Client: Which surface does my nanobody cover on this Vibrio outer membrane protein with a beta-barrel domain?

The target is: MKYIVQLILLMGLSFSAVANQQIGVGVGFHFGEKEIDQQWEDDMRLHGSIMYNQPGKLYTKAASDFKNYHTASAGFSIPVQPFEHGNASIGIGAGVLDYKYSDDSWVVSLMFASNLVYHNLGQGATIDFNSDMIALNYFISFIQ

The starting nanobody is: EVQLVESGGGLVQAGGSLRLSCVASGITLEDNFLAWYRQPPGNERDWVATIYVDLTNYADSVKGRFTVSRDNAKNTLYLQMNSLEPEDTATYYCWDQQYNIWGQGTLVTVSS

Backbone model:
């Protein structure tokens, strides 16, 4: 289970080294339906995350709190019509989940990413969910 | 050295056509966010057209008359300009957002 995160990241990194790419780092928040009665000290809902986005091809994401929540996702990254000073992508995909407070080992993943022309900086967000959990991520990204 | 070089500018009569080229060296243009801008004499630089992956967008003033395209094999960005008007007179610049570099520009003069 925990090595699936590494596998998906490796698959994402093997697509193209020379294509337009966003690489992001972020923080996120996860919540499971079964957390209501759990020990709050064992149940930090924060996690770190990393994202890779190649518009027109794929995005990947991995997230972990290094304790109870581990996930990796991949999906299609679909560019939207560019505007004068920027571009954006949306994505849909799926992932694997190892989460103490979820009965399922999968998530649906939705992605949004954008870049503004003036700074070679971008941002992204993902929503991962299944029947008994949701996780939100926000990323700051750089274009490579 | 990384650079973009525009060419194809010149003097043309109103109603005429020109094709501008922007050749990249030291970088590749494939799938990059690329744009054409223009600076009319005595005015600020204005956006003209953008190409991103295979998607394009145009300023309202040039839509239907100008076409942006890219040839990845030649590492070249193009701007086809048709039905030129005197108001299209400007120095035209290409821009690669991924590397944040500009060309030095090519002058287009449209006479009435």
């Amino acid at each position: 289970m925990k090595y699936i995160v590494q596998l998906i990241l490796l698959m994402g990194l093997s697509f193209s080294a020379v294509a337009n790419q966003q690489i992001g780092v972020g923080v996120g928040f996860h919540f499971g339906e079964k957390e209501i009665d759990q020990q709050w000290e064992d149940d930090m809902r924060l996690h770190g995350s990393i994202m890779y986005n190649q518009p027109g091809k794929l995005y990947t994401k991995a997230a972990s709190d290094f304790k109870n929540y581990h996930t990796a996702s991949a999906g299609f990254s679909i560019p939207v019509q560019p505007f004068e000073h920027g571009n954006a992508s949306i994505g849909i995909g799926a992932g694997v989940l190892d989460y103490k407070y979820s009965d399922d080992s999968w998530v649906v993943s939705l992605m949004f990413a954008s870049n503004l022309v003036y700074h070679n900086l971008g941002q992204g967000a993902t929503i991962d969910f299944n029947s008994d959990m949701i996780a939100l991520n926000y990323f700051i990204s750089f274009i490579q | 050295e990384v650079q973009l070089v525009e060419s194809g500018g010149g003097l043309v009569q109103a109603g005429g056509s020109l094709r501008l080229s922007c050749v990249a060296s030291g970088i590749t243009l494939e799938d990059n966010f690329l744009a054409w801008y223009r600076q009319p004499p005595g005015n600020e630089r204005d956006w003209v057209a953008t190409i991103y992956v295979d998607l394009t967008n145009y300023a309202d003033s040039v839509k239907g008359r100008f076409t942006v395209s890219r040839d990845n094999a030649k590492n070249t960005l193009y701007l086809q300009m048709n039905s030129l008007e005197p108001e299209d007179t400007a120095t035209y610049y290409c821009w690669d957002q991924q590397y944040n570099i500009w060309g030095q520009g090519t002058l287009v003069t449209v006479s009435s």

Consultant: It covers a patch of strands and loops, chiefly target P79 to N87, with N20, P55 and V117 alongside. Numbering runs sequentially along each chain, without an antibody scheme. Every structure and binding effect here is a computed prediction, not a measurement.

Client: What happens with Y52R? In CDR2, the tyrosine packs against target P55, P79, P82 and N87, and hydrogen-bonds to N87.

Consultant: This substitution is predicted to diminish binding, and no reliable pose emerges. Prolines make good partners for an aromatic ring, which a flexible, charged arginine probably replaces poorly.

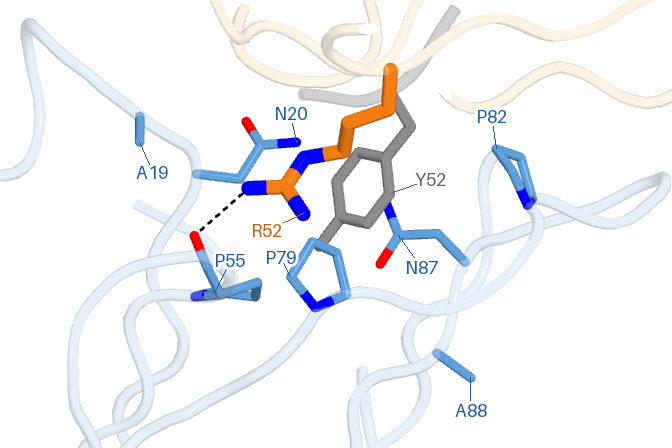
Y52R near target P55, P79, P82 and N87, with the old side chain gray, the new one orange and target residues blue. Each close-up shows one of several predicted models, with close polar atoms joined by dashes; the text follows the consensus of the predictions, so the two can differ.

Client: And T28K, at a CDR1 threonine with no stable target contact?

Consultant: Predicted binding is essentially unchanged. The lysine finds no lasting partner either, which may explain the tolerance. The starting nanobody remains the best design so far.

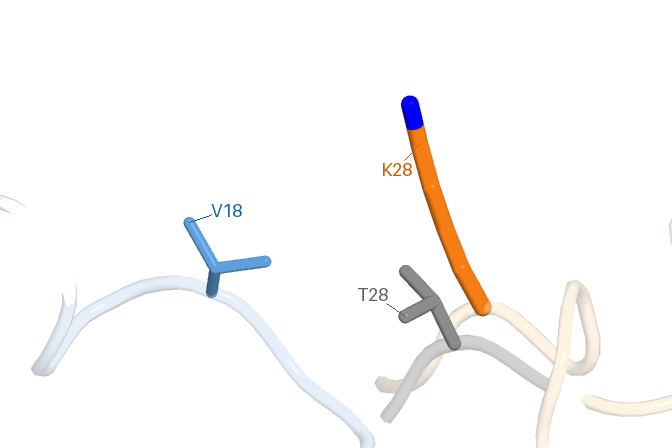
T28K beside target V18.

Client: What about Y52W, replacing the tyrosine that lies against the target's three prolines and N87?

Consultant: Tryptophan is predicted to diminish binding, leaving the placement uncertain. Being aromatic is apparently not enough, and the double ring may be too bulky here.

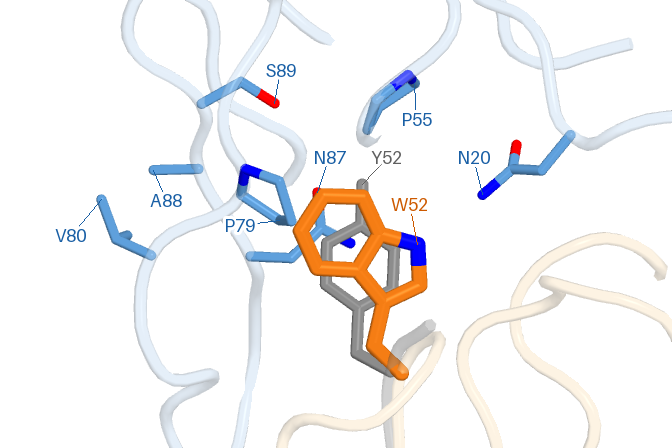
Y52W overlaid on the earlier pose, near target P55, P79 and N87.

Client: L55 in CDR2 rests on target P79, V80, Q81 and P82. How does L55D fare?

Consultant: The prediction is diminished binding, with no dependable pose. Aspartate likely loses leucine's nonpolar packing and brings a charge to a stretch with nothing to balance it.

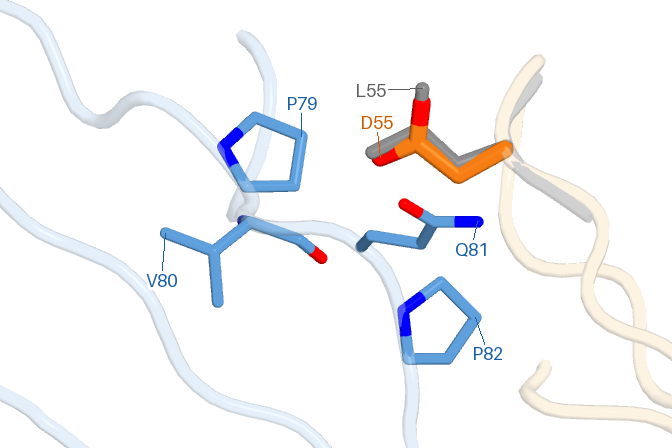
L55D overlaid on the earlier pose, beside target P79 to P82.

Client: Take E30K+V53L+L55K. E30 in CDR1 has no consistent contact, while in CDR2, V53 touches target P79 and L55 covers P79 to P82.

Consultant: Together they are predicted to diminish binding, and the complex cannot be placed with confidence. A second charged residue at binder position 55 fits a preference for nonpolar packing, but any of the three could be responsible.

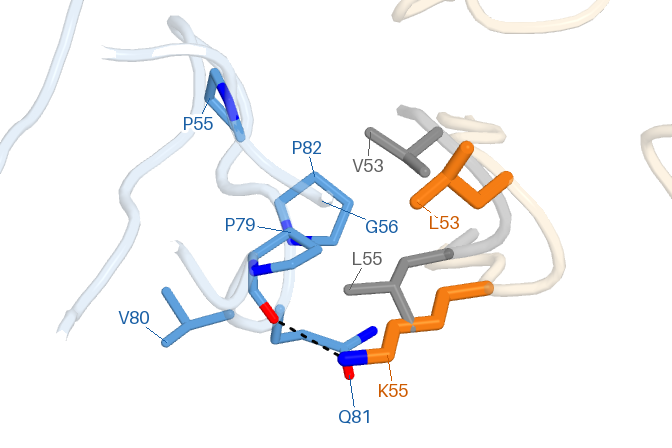
L55K and V53L near target P55 and P79 to P82.

Client: What does T28N do, at the threonine that lacks a steady partner?

Consultant: It leaves predicted binding about level. The asparagine only grazes target A19, probably too little to matter, and some packing on target V117 and N20 disappears. The starting nanobody stays.

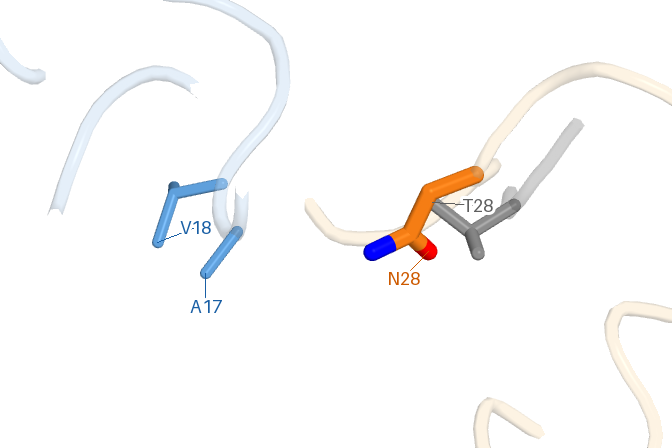
T28N near target A17 and V18.

Client: And T50V, where the CDR2 threonine sits against target P82?

Consultant: That is predicted to boost binding, so it becomes the best design so far. Valine keeps the same contact and a similar shape, with a methyl in place of the hydroxyl. A fully nonpolar side chain probably suits the proline ring better.

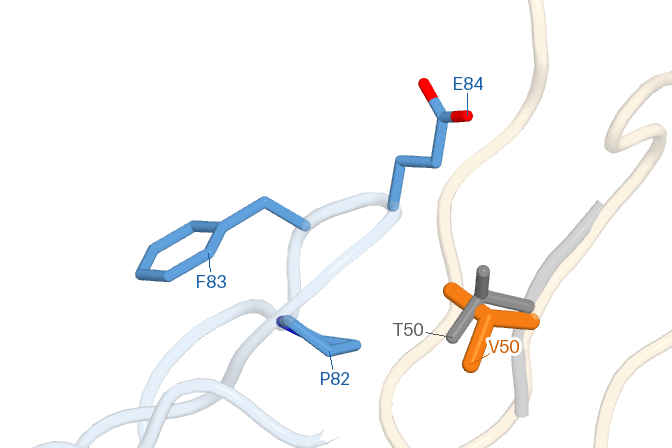
T50V beside target P82, F83 and E84.

Client: In that design, Q98 of CDR3 touches target A19 and hydrogen-bonds to the backbone of N20 and Q144. What comes of Q98H?

Consultant: No appreciable change in binding is predicted. Histidine keeps the A19 contact and the Q144 bond, and packs against Q144, perhaps offsetting the lost N20 bond. T50V alone goes forward.

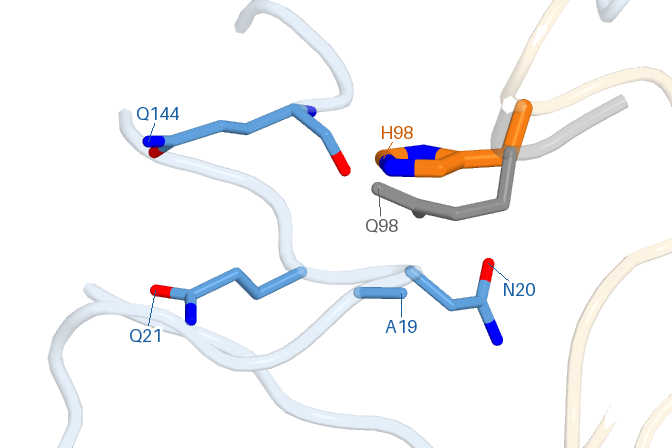
Q98H among target A19, N20 and Q144.

Client: Consider D31R+Y52F+Q98N. D31 in CDR1 forms a salt bridge with target K57 and a backbone hydrogen bond to N20. Y52 touches N20, N87 and the prolines, and Q98 contacts A19, N20 and Q144.

Consultant: The combination is predicted to boost binding, and all three join T50V in the best design so far. R31 keeps the N20 bond, packs on target N20 and K57, and hydrogen-bonds to the P55 backbone. F52 retains the prolines and N87, while N98 bonds to N20 and Q144 and touches I143. The added packing may outweigh placing arginine near the like-charged K57, but no single substitution can be credited.

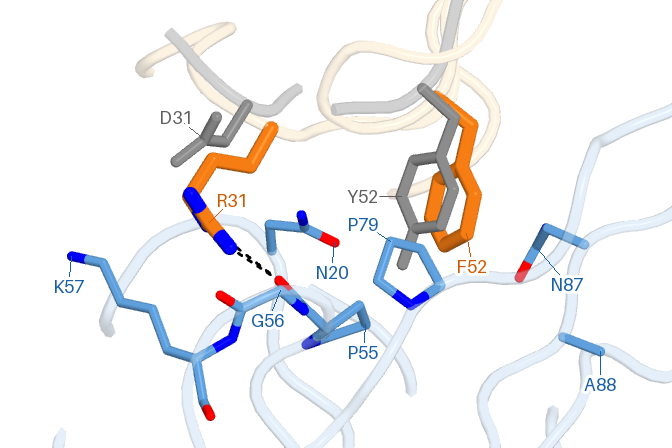
Y52F and D31R near target N20, P55, K57, P79 and N87.

Client: What about R31K+F52A+N98E? R31 contacts target N20, P55 and K57, F52 the prolines and N87, and N98 reaches N20, I143 and Q144.

Consultant: This variant is predicted to diminish binding sharply, with no trustworthy pose. Removing the ring from the proline patch is a plausible cause, though the other two substitutions may contribute.

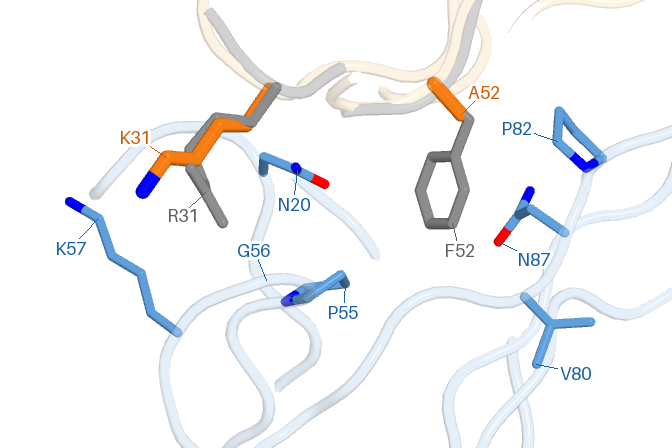
F52A and R31K overlaid on the earlier pose, near target N20, P55, K57 and P82.

Client: N32 in CDR1 leans on target N20. What is the effect of N32G?

Consultant: A large boost in binding is predicted, and it is carried into the best design so far. Glycine hardly reaches N20, but binder Y37 now packs against and hydrogen-bonds to target E84, and binder Q97 bonds to the E84 backbone, with some other contacts lost. Dropping the side chain may relieve crowding or let the loop bend, so the nanobody settles differently.

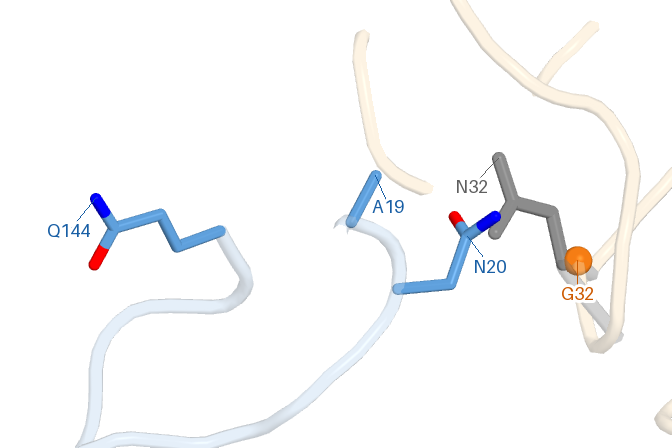
N32G near target A19, N20 and Q144.

Client: And G32D+F33Y+V50T? G32 just brushes target N20, F33 in CDR1 lies on H85, G86 and N87, and V50 on P82.

Consultant: These are predicted to diminish binding greatly. D32 hydrogen-bonds to target N20, Y33 bonds to the backbone of F83 and E84, and T50 still touches P82. However, binder Y37 loses target E84 and binder W95 loses H85. Giving up both glycine and valine probably hurts, although this variant cannot apportion the loss.

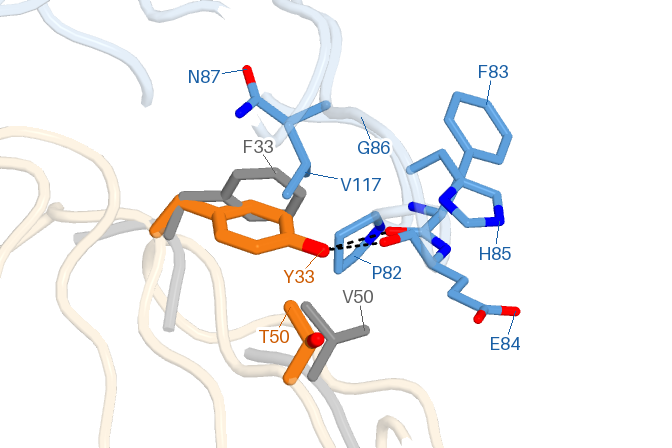
F33Y and V50T beside target P82 to N87 and V117.

Client: How about L29K, at a CDR1 leucine in only faint contact with target N20?

Consultant: Binding is predicted to diminish steeply, and the pose moves. Lysine skims target A17 and A19. Binder E30 gains a salt bridge with target K57, but binder T28 and E30 lose their backbone bonds to N20. The leucine may support the loop's shape from within.

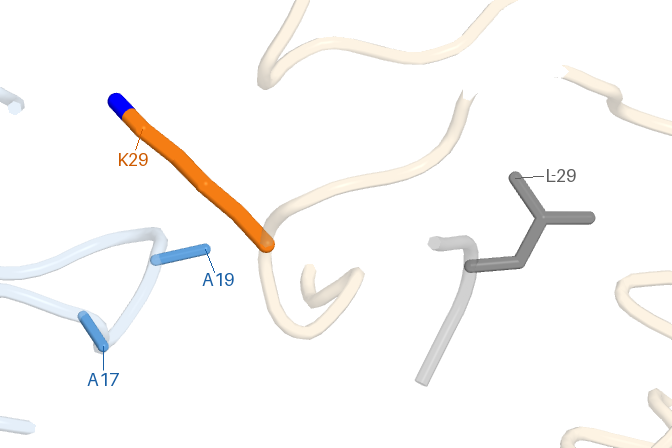
L29K near target A17 and A19, with the old binder overlaid on the new pose.

Client: What does E30Q do, given that this glutamate hydrogen-bonds to target N20 through its backbone?

Consultant: Predicted binding holds roughly steady. Glutamine makes the same bond, which presumably needs no particular side-chain charge. The best design so far keeps E30.

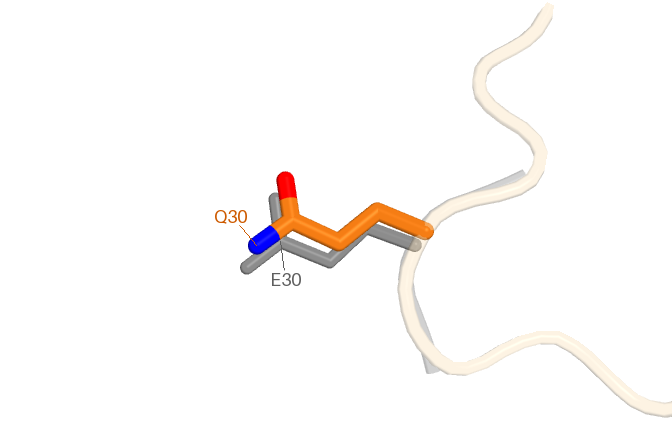
E30Q, with no target residue close enough to be drawn.

Client: And F33Y alone, where the phenylalanine covers target H85, G86 and N87?

Consultant: The added hydroxyl is predicted to diminish binding. Tyrosine bonds to the backbone of target F83 and E84 and gains packing on P82 and V117, but leaves H85, and binder Y37 again loses E84. The new bonds seem to displace a better arrangement, so F33Y probably contributes to the loss in G32D+F33Y+V50T too.

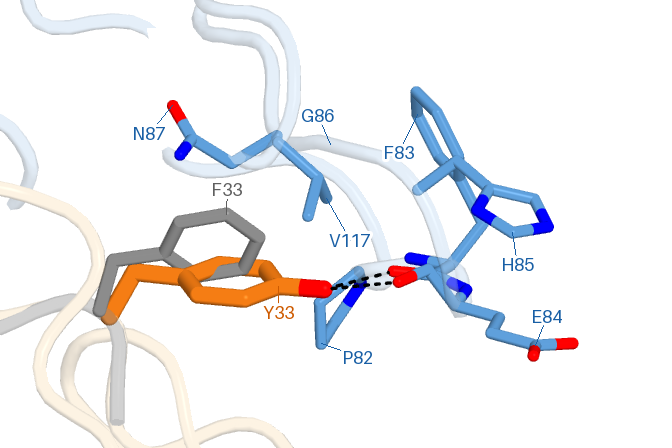
F33Y beside target P82 to N87 and V117.

Client: Which design comes out best overall?

Consultant: D31R+N32G+T50V+Y52F+Q98N, which is predicted to boost binding greatly over the start and has a confidently modelled interface.

Its sequence is: EVQLVESGGGLVQAGGSLRLSCVASGITLERGFLAWYRQPPGNERDWVAVIFVDLTNYADSVKGRFTVSRDNAKNTLYLQMNSLEPEDTATYYCWDQNYNIWGQGTLVTVSS

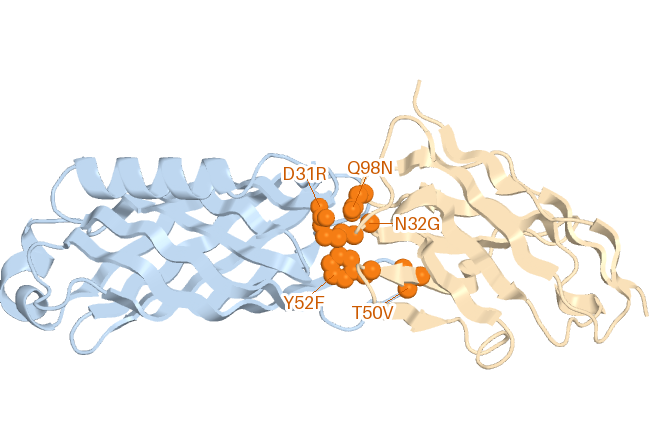
The whole final complex, with the target pale blue, the binder pale orange and side chains that differ from the start as orange spheres.

Client: What does this target want from a binder?

Consultant: The predictions favor nonpolar CDR2 side chains against target P55, P79 and P82: valine at binder position 50, a single aromatic ring at 52, and leucine at 55, with V53 alongside. Along target E84 to N87, they favor phenylalanine at binder position 33, with Y37 and Q97 supplying hydrogen bonds and W47 and W95 packing.

Near target N20, they favor glycine at binder position 32 and leucine at 29, in a loop that bonds through its backbone. Binder R31 and N98 are supported only in combination with F52, while positions 28 and 30 tolerate the polar replacements tried singly.

The predictions argue against charge at binder positions 29, 52 and 55, extra bulk at 52, and a hydroxyl on the ring at 33, even when it adds hydrogen bonds.